A tryptophan on a β-strand was the most distinctive residue of this site on RidA, an enamine deaminase of the YjgF/YER057c/UK114 family from Pseudomonadota. Beside the strand, a helical stretch presented leucine, proline and methionine side chains, with acidic residues at either end. The binder was a 124-residue nanobody. All structures and outcomes here were computed rather than measured, so every effect on binding is a prediction.

Target sequence: MSGQVGSREDGSPEDSYLGQVERAFANLEAVLQAADCSFDDIIDVTTFHTDPEAQLPTFMPVKDRFFPQRPFPTWTAVGVTWLAGFDLEIKVIARIPAA

Starting nanobody: QVQLVESGGGLVQAGGSLRLSCAASGFTSSNYIMAWFRRAPGKEREFVAAINSRGDSTFYTDSVKGRFTISRDHAKNTVSLQMNSLRPEDTAVYYCAAYDLRRGDYGFTPIRYWGQGTRVTVSA

Predicted complex (target, then binder):
């Protein structure tokens, strides 16, 4: 599944980092729904952050809302220098539910 | 074992101030992010403030900007939340949180820990 950024419908980033994070998860939810999946089908998460020291305290509570219960997906966070004008990208691997 | 112990809660009149403190112990590294969350009666826990590992970057929810100040003391391994100009809507249980930035083979995996909370009541 390709990475998701916090783009608005017109492709622009949200005005705030929290807004970008919430939009990225909303965009991810839409892609999951199109594949007949939910957040419960995610087994691995990779996140890309342009400034993780400053950003993770905001990012983590939002992620926790979408993954509130065990078992949690595996998660790797990576700092990067550039994401084409965005501060966050989320990539997941999800299983396809049986029937 | 990782432990976070909050203190400094209490009853205060609107417009007053309180200073919360959180002592952290049991971390295997110094690379962790400290935060404060709160849970008002009947509501979900919400983010209040965070401070990075170095102590030089802070982040606040909009409703507390200009009134609350987060700081940390690496020598004492504590984080504090100075709460000024308190309002009745600030009434909540305040939780200290820490994100241990554990290194993996690639990148890192933040592990979150919670304290037990300290109660703040702001009377009209």
């Amino acid at each position: 599944m390709s990475g998701q950024v916090g783009s608005r419908e017109d492709g622009s980033p949200e005005d705030s980092y929290l807004g970008q994070v919430e939009r990225a998860f909303a965009n991810l939810e839409a892609v999951l729904q199109a594949a007949d999946c939910s957040f419960d089908d995610i087994i691995d998460v990779t996140t890309f952050h342009t400034d993780p020291e400053a950003q993770l305290p905001t990012f983590m509570p939002v992620k926790d809302r979408f993954f509130p219960q065990r078992p949690f997906p595996t998660w790797t966070a990576v700092g990067v220098t550039w994401l084409a004008g965005f501060d966050l990208e989320i990539k997941v691997i999800a299983r396809i539910p049986a029937a | 074992q990782v432990q976070l112990v909050e203190s400094g809660g209490g009853l205060v009149q609107a417009g007053g101030s309180l200073r919360l403190s959180c002592a952290a112990s049991g971390f295997t590294s110094s690379n962790y992010i400290m935060a404060w969350f709160r849970r008002a009666p009947g509501k979900e826990r919400e983010f209040v403030a965070a401070i990075n590992s170095r102590g030089d970057s802070t982040f606040y929810t909009d409703s507390v900007k200009g009134r609350f100040t987060i700081s940390r003391d690496h020598a004492k391994n504590t984080v504090s939340l100075q709460m000024n100009s308190l309002r009745p809507e600030d009434t909540a249980v305040y939780y200290c949180a820490a994100y241990d930035l554990r290194r993996g083979d690639y990148g890192f995996t933040p592990i979150r820990y919670w304290g037990q909370g300290t109660r703040v009541t702001v009377s009209a």

Numbering runs sequentially along each chain, not by an antibody scheme. At the start, binder Ile33, Phe37, Ala50, Tyr99 and Pro110 covered the helical patch of target Leu56, Pro57, Met60 and Pro61. In CDR3, Phe108 shared a backbone hydrogen bond with target Ala77, and Arg112 formed a salt bridge with target Asp64.

## Trial 1: positions 57, 106 and 112

Together, p.Ser57Arg, p.Tyr106Ser and p.Arg112Ser made the nanobody more likely to bind, by the model, and this design became the current lead. In CDR2, Ser57 had lacked a steady partner, whereas the long, cationic Arg57 formed salt bridges with target Asp51 and Glu53. In CDR3, Ser106 gave up a faint contact with target Thr76, and Ser112 replaced the salt bridge to target Asp64 with a hydrogen bond. The pose shifted, adding a hydrogen bond from binder Asn52 to target Glu53 and bringing binder Phe47 onto target Pro57 in place of Ile33. The new charge pairing plausibly helped, but no edit was tested alone.

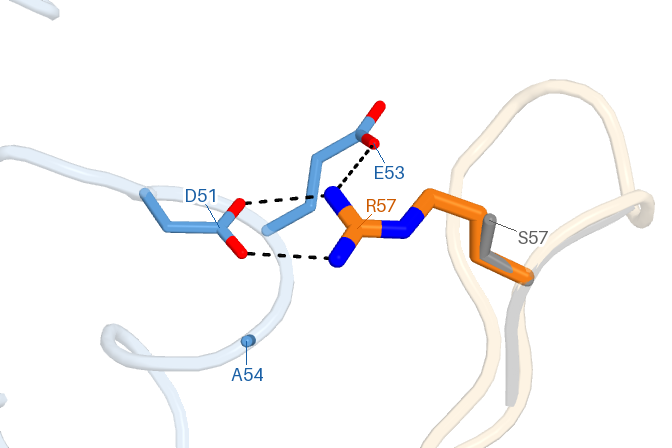
The p.Ser57Arg edit near target Asp51 and Glu53, with the old binder laid onto the new pose (old side chain gray, new orange, target residues blue). Only one of the repeated predictions is pictured each time, with dashes for its possible hydrogen bonds; the discussion ignores those that don't recur across predictions.

## Trial 2: positions 52 and 108

With p.Asn52Arg and p.Phe108Tyr, the model found binding far less likely. Binder Asn52 had hydrogen-bonded to target Glu53, while binder Phe108 had packed against target Trp75 and paired with its backbone. The variant could not be placed reliably. Either arginine's length or tyrosine's added hydroxyl may have disturbed those fits.

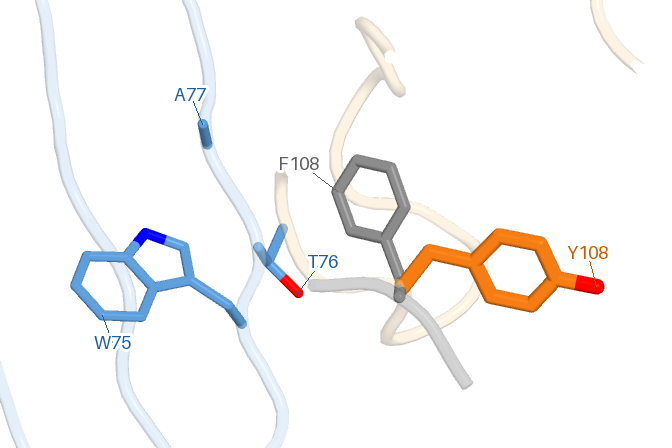
The p.Phe108Tyr edit beside target Trp75, Thr76 and Ala77.

## Trial 3: position 109

The p.Thr109Tyr variant was less likely to bind than the current lead, by the model. In CDR3, Thr109 had rested on target Phe72 and hydrogen-bonded to the backbone of Pro73. No dependable pose emerged for tyrosine, whose hydroxyl lies much farther from the main chain and probably could not reproduce that bond.

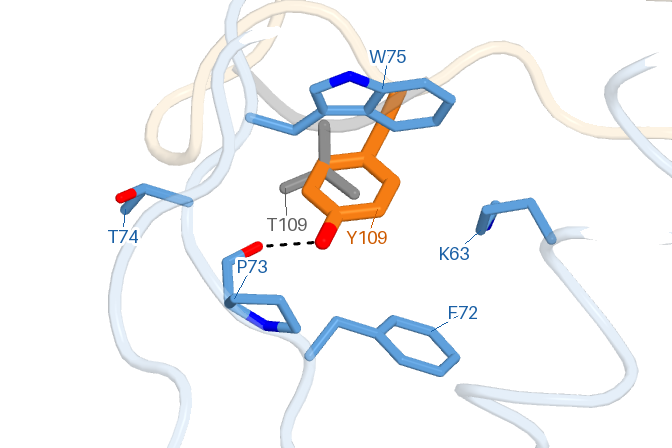
The p.Thr109Tyr edit near target Phe72, Pro73 and Trp75.

## Trial 4: position 112

Introducing p.Ser112Lys lowered the modelled likelihood of binding. Binder Ser112 had hydrogen-bonded to target Asp64. Lysine offered a complementary charge, yet its pose was uncertain. Since arginine had paired with that aspartate in the starting design, the shifted pose may have been less suited to a long side chain.

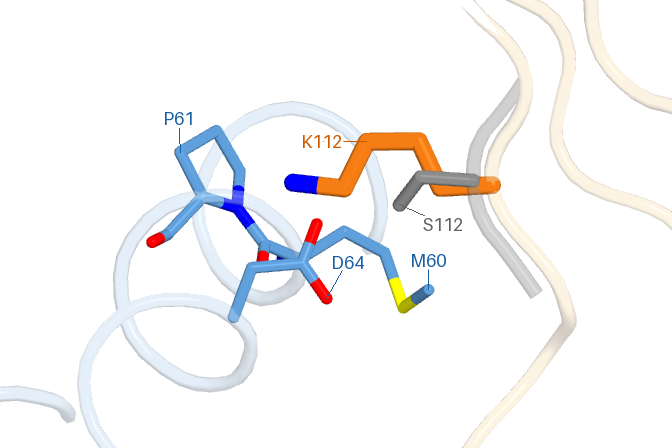
The p.Ser112Lys variant laid onto the earlier pose, near target Met60, Pro61 and Asp64.

## Trial 5: position 57

After p.Arg57Asn, the nanobody was far less likely to bind, by the model, and had no well-defined pose. Binder Arg57 had bridged target Asp51 and Glu53, and asparagine has neither its charge nor its reach. This single edit supported the inference that pairing with the acidic patch mattered.

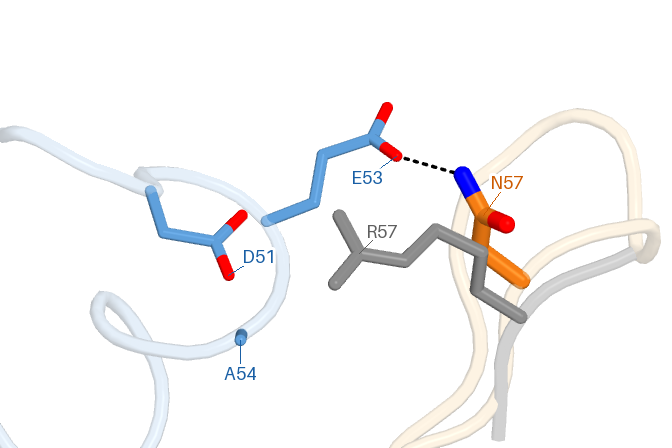
The p.Arg57Asn edit beside target Asp51, Glu53 and Ala54.

## Trial 6: position 111

The model judged the p.Ile111Phe variant far less likely to bind. In CDR3, Ile111 had only grazed target Met60 and Arg70, so its contacts did not explain a loss this large. An aromatic ring may have crowded the interface or reshaped the loop, but there was no reliable pose to check.

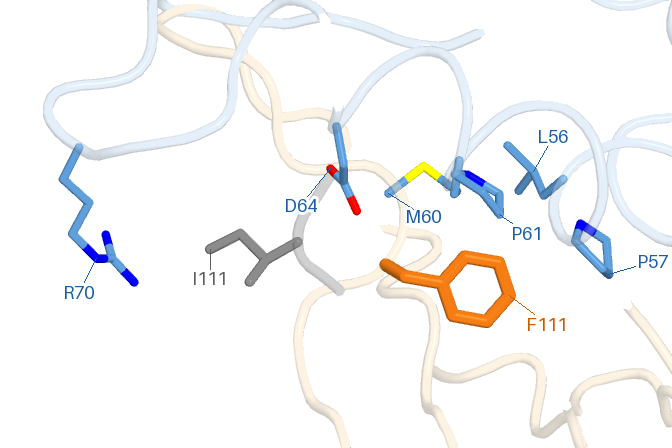
The p.Ile111Phe variant laid onto the earlier pose, near target Met60, Asp64 and Arg70.

## Trial 7: positions 59 and 99

Pairing p.Phe59Tyr with p.Tyr99Ile made binding less likely in the model. Binder Phe59 had lain against target Glu53 and Ala54, and binder Tyr99 against target Pro57 and Met60. The variant's placement was unresolved. Branched isoleucine may have covered the helix less well than a flat ring, although the new hydroxyl at binder position 59 could also have been responsible.

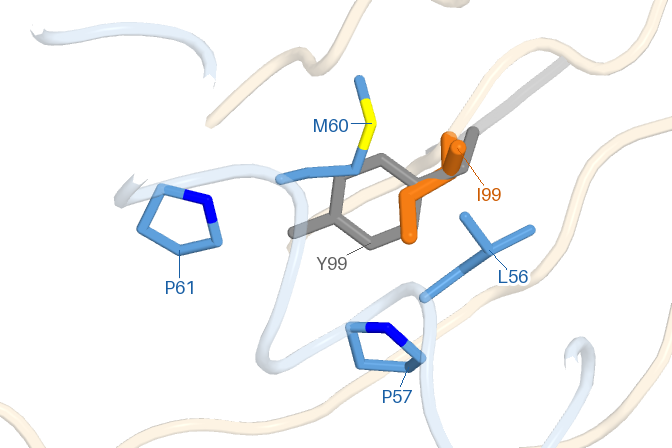
The p.Tyr99Ile edit near target Leu56, Pro57, Met60 and Pro61.

## Trial 8: position 99

On its own, p.Tyr99Phe made the design more likely to bind, by the model, and was carried forward. This CDR3 residue packed against target Pro57 and Met60 both before and after, so the contacts did not reveal the cause. Removing the hydroxyl while keeping the ring plausibly suited these nonpolar neighbors.

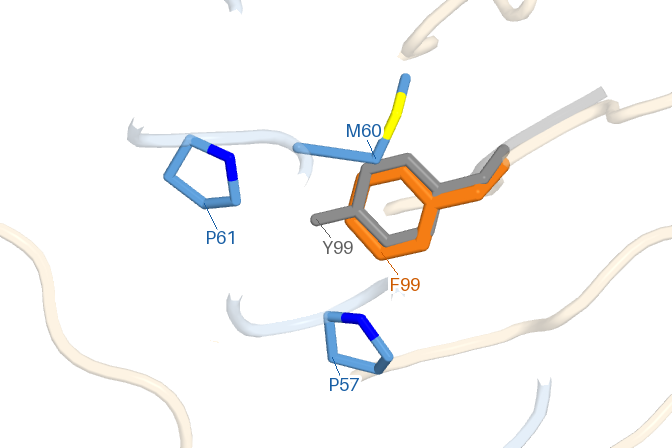
The p.Tyr99Phe edit beside target Pro57, Met60 and Pro61.

## Trial 9: position 112

Predicted binding became far less likely with p.Ser112Trp. The small serine that had hydrogen-bonded to target Asp64 gave way to a bulky indole, and no convincing complex was found. As with lysine, limited room in this pose was a reasonable explanation.

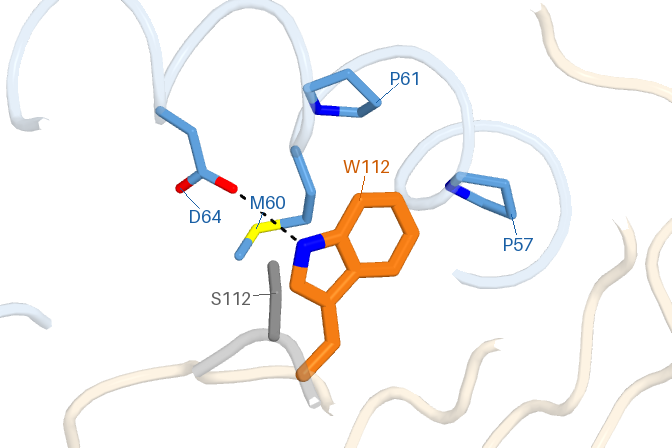
The p.Ser112Trp edit near target Met60, Pro61 and Asp64.

## Trial 10: positions 110 and 111

A design carrying p.Pro110Val and p.Ile111Thr was less likely to bind, by the model. Like the proline before it, binder Val110 packed against target Met60 and Trp75 and hydrogen-bonded through its backbone to target Lys63. Binder Thr111 brushed target Met60 just as isoleucine had. These unchanged contacts left the decline unexplained.

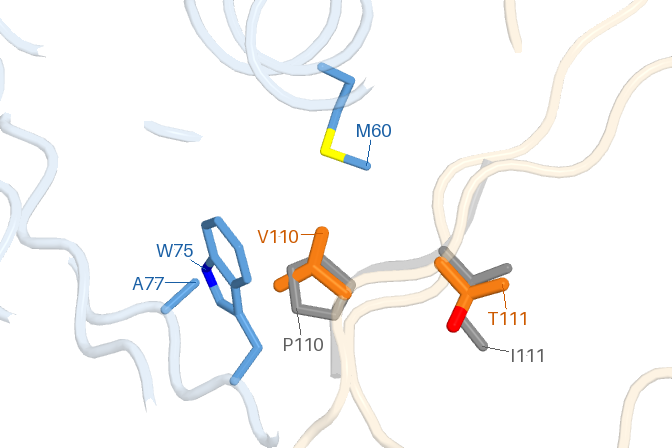
The p.Pro110Val and p.Ile111Thr edits near target Met60, Trp75 and Ala77.

## Trial 11: positions 104 and 110

Combining p.Gly104Ile with p.Pro110Val raised the modelled likelihood of binding, and both entered the current lead. Binder Gly104 had made no lasting contact, whereas Ile104 reached target Thr76 on the strand. Binder Val110 now sat on target Leu56 and Met60, without proline's contacts to Trp75 and Lys63. Binder Phe108 gained packing on target Pro52 and Leu56, and binder Ala50 on target Pro57, although binder Ser112 lost its bond to target Asp64. Broader nonpolar coverage probably outweighed the lost hydrogen bonds, but neither edit was isolated.

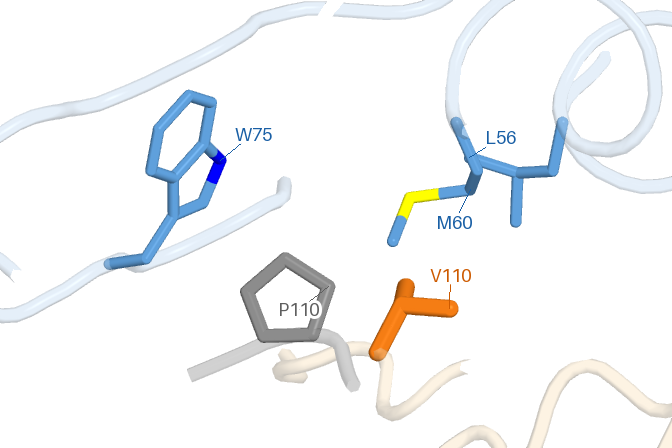
The p.Pro110Val edit beside target Leu56, Met60 and Trp75.

## Trial 12: positions 30 and 109

By the model, p.Ser30Asn with p.Thr109Asn left the nanobody less likely to bind. Position 30 in CDR1 had no steady target partner in either form. Binder Thr109 had hydrogen-bonded to the backbone of target Trp75, which Asn109 only skimmed. Hydrogen bonds to target Lys63 and Asp64 returned, but binder Ile104 left target Thr76, and binder Phe108 left target Pro52 and Leu56. This suggested that the regained bonds did not compensate for a looser CDR3 fit.

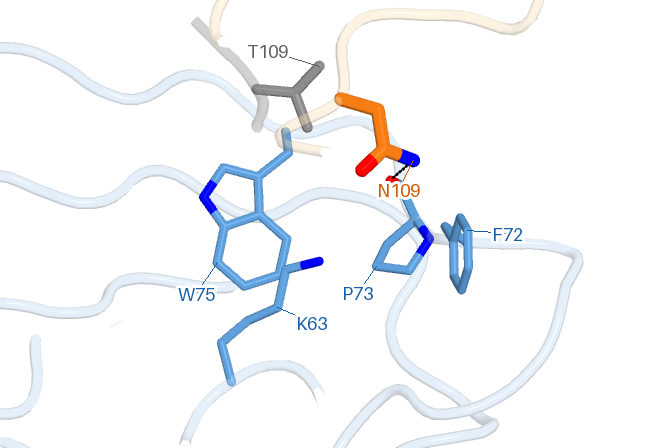
The p.Thr109Asn edit near target Phe72, Pro73 and Trp75, with the old binder laid onto the new pose.

## Trial 13: position 50

The p.Ala50Ile edit made binding far less likely in the model. The methyl group of CDR2 Ala50 had rested against target Pro57, and the isoleucine variant gave no trustworthy pose. The space against the proline ring was probably too tight for a larger, branched side chain.

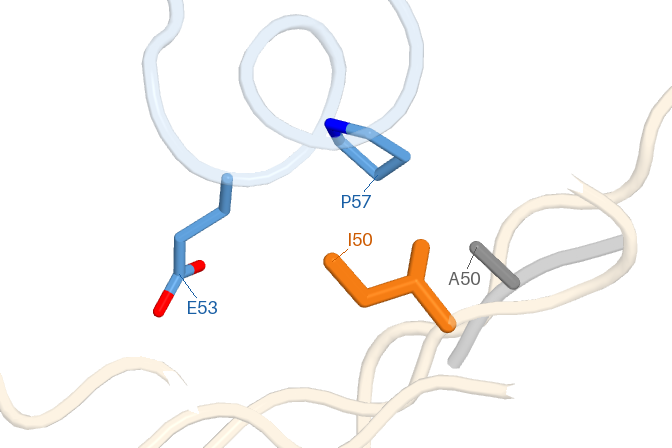
The p.Ala50Ile edit beside target Glu53 and Pro57.

## Trial 14: positions 101 and 111

With p.Leu101Val and p.Ile111Thr, the design was more likely to bind, by the model, and replaced the current lead. In CDR3, Leu101 had packed against target Leu56, which the shorter valine scarcely reached, and position 111 had no steady contact before or after. Binder Ser112 regained its hydrogen bond to target Asp64, while binder Phe108 lost target Leu56 and binder Thr109 lost its bond to target Trp75. These contacts did not readily explain the gain, which may have reflected a change in loop shape.

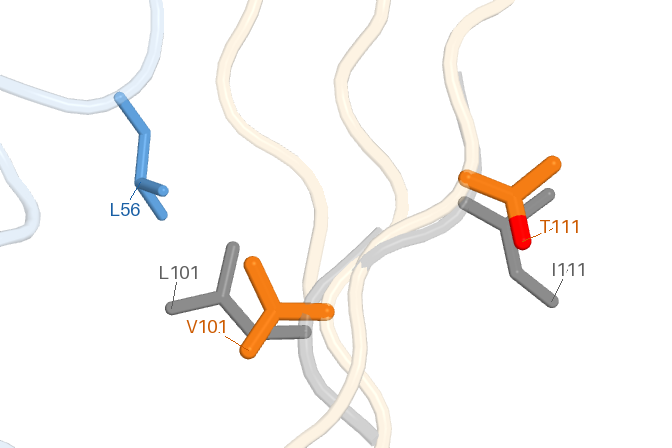
The p.Leu101Val and p.Ile111Thr edits, shown with target Leu56.

## Trial 15: positions 110 and 112

The model rated a variant with p.Val110Ile and p.Ser112Arg far less likely to bind. Binder Val110 had nestled among target Leu56, Met60 and Trp75, while binder Ser112 bonded to target Asp64. Both replacements were larger and the pose became indeterminate, consistent with crowding at either position.

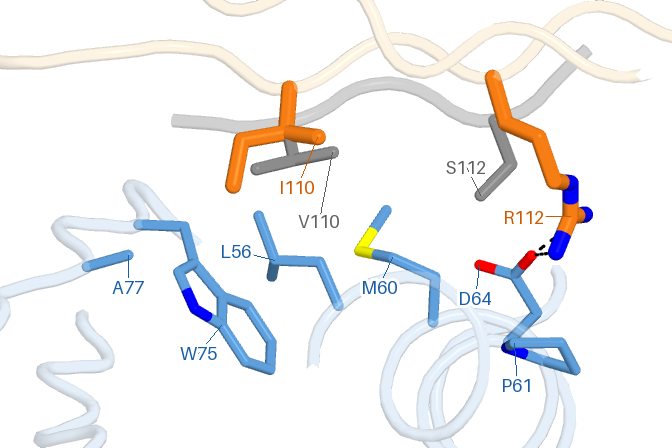
The p.Val110Ile and p.Ser112Arg edits near target Leu56, Met60, Asp64 and Trp75.

## Trial 16: positions 106 and 108

Following p.Ser106Met and p.Phe108Arg, the modelled likelihood of binding fell sharply. Binder Ser106 had lightly touched target Thr76 and Val78, whereas binder Phe108 had packed against target Pro52, Ala77 and Val78 and paired with the Ala77 backbone. No reliable pose remained. Placing a charge on that nonpolar surface was a plausible cause, though the methionine may have contributed.

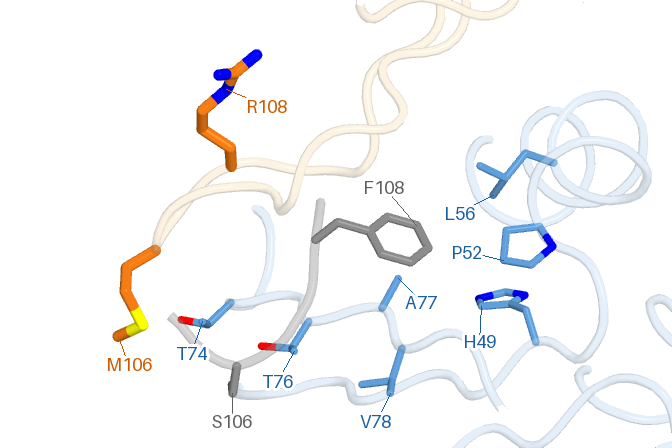
The p.Phe108Arg and p.Ser106Met variant laid onto the earlier pose, near target Pro52, Thr76, Ala77 and Val78.

## Trial 17: positions 52 and 110

The edits p.Asn52Leu and p.Val110Met yielded a design far less likely to bind, by the model. Binder Leu52 still lay against target Glu53 but could not supply asparagine's hydrogen bond, and binder Arg57 and Phe59 lost their contacts with that glutamate. Binder Met110 kept target Met60 and Trp75, traded target Leu56 for target Phe59, and gained a backbone bond to target Lys63. Binder Ile104 came off target Thr76. Despite some new contacts, the weakened network around target Glu53 may have been costly.

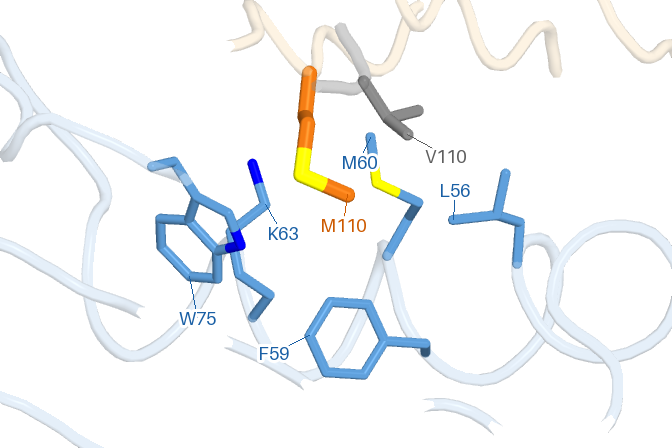
The p.Val110Met edit near target Leu56, Phe59, Met60, Lys63 and Trp75.

## Trial 18: positions 33, 109 and 112

Binding was predicted to be far less likely with p.Ile33Val, p.Thr109Asn and p.Ser112Phe. In CDR1, Ile33 had packed against target Glu53 and Leu56; in CDR3, Thr109 had grazed target Trp75 and Ser112 had bonded to target Asp64. The variant could not be positioned with confidence. Bulk at binder position 112 fitted the earlier losses there, but the three effects could not be separated.

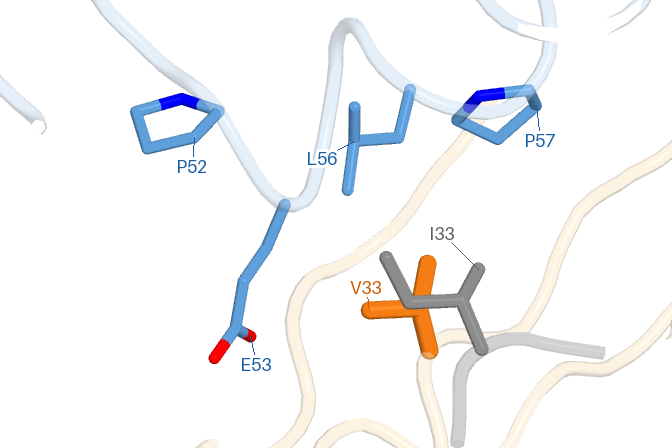
The p.Ile33Val edit beside target Glu53, Leu56 and Pro57.

## Trial 19: positions 106 and 110

The combination of p.Ser106Gly and p.Val110Ile was far less likely to bind than the current lead, by the model. Binder position 106 exchanged faint contacts with target Thr76 and Val78 for one with Thr74. Binder Ile110 kept target Met60 and Trp75 and gained a backbone bond to Lys63, but lost Leu56. Binder Phe108 switched its backbone pairing from target Ala77 to Trp75 and left Pro52, while binder Ile104 left target Thr76. CDR3 appeared to have slipped along the strand, perhaps through isoleucine's extra bulk or glycine's flexibility.

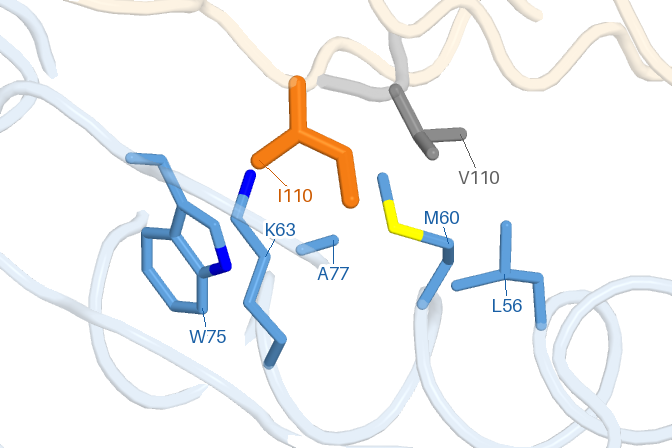
The p.Val110Ile edit near target Leu56, Met60, Lys63 and Trp75.

## What the predictions favored

The best design came from trial 14 and carried p.Ser57Arg, p.Tyr99Phe, p.Leu101Val, p.Gly104Ile, p.Tyr106Ser, p.Pro110Val, p.Ile111Thr and p.Arg112Ser. By the model, it was far more likely to bind than the starting nanobody, with moderate confidence in its interface.

Final nanobody: QVQLVESGGGLVQAGGSLRLSCAASGFTSSNYIMAWFRRAPGKEREFVAAINSRGDRTFYTDSVKGRFTISRDHAKNTVSLQMNSLRPEDTAVYYCAAFDVRRIDSGFTVTSYWGQGTRVTVSA

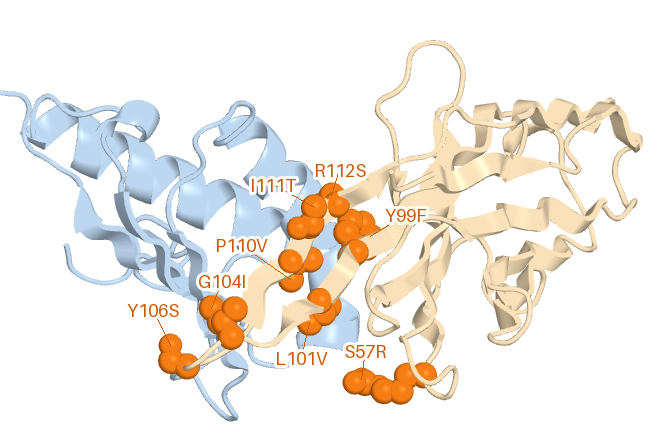
The whole final complex, with the target pale blue, the binder pale orange and side chains that differ from the start as orange spheres.

The predictions favored a closely fitted nonpolar center flanked by polar contacts. Binder Ile33, Ala50, Phe99 and Val110, with framework Phe37, Phe47 and Trp114, covered target Leu56, Pro57, Met60 and Pro61. This patch preferred a small residue at binder position 50 and a ring without a hydroxyl at 99. Along the strand, the favored design placed aliphatic Ile104 on target Thr76 and aromatic Phe108 on target Ala77 and Val78, with backbone pairing to Ala77. At one acidic end, target Asp51 and Glu53 favored the long, positive Arg57, supported by hydrogen-bonding Asn52. At the other, target Asp64 was best met by the small hydroxyl side chain of Ser112.

Single edits argued against removing the arginine at binder position 57 or adding bulk at 50, 109, 111 or 112. Combined edits argued, less directly, against a charge at 108, replacing Asn52, or lengthening Val110 to isoleucine or methionine.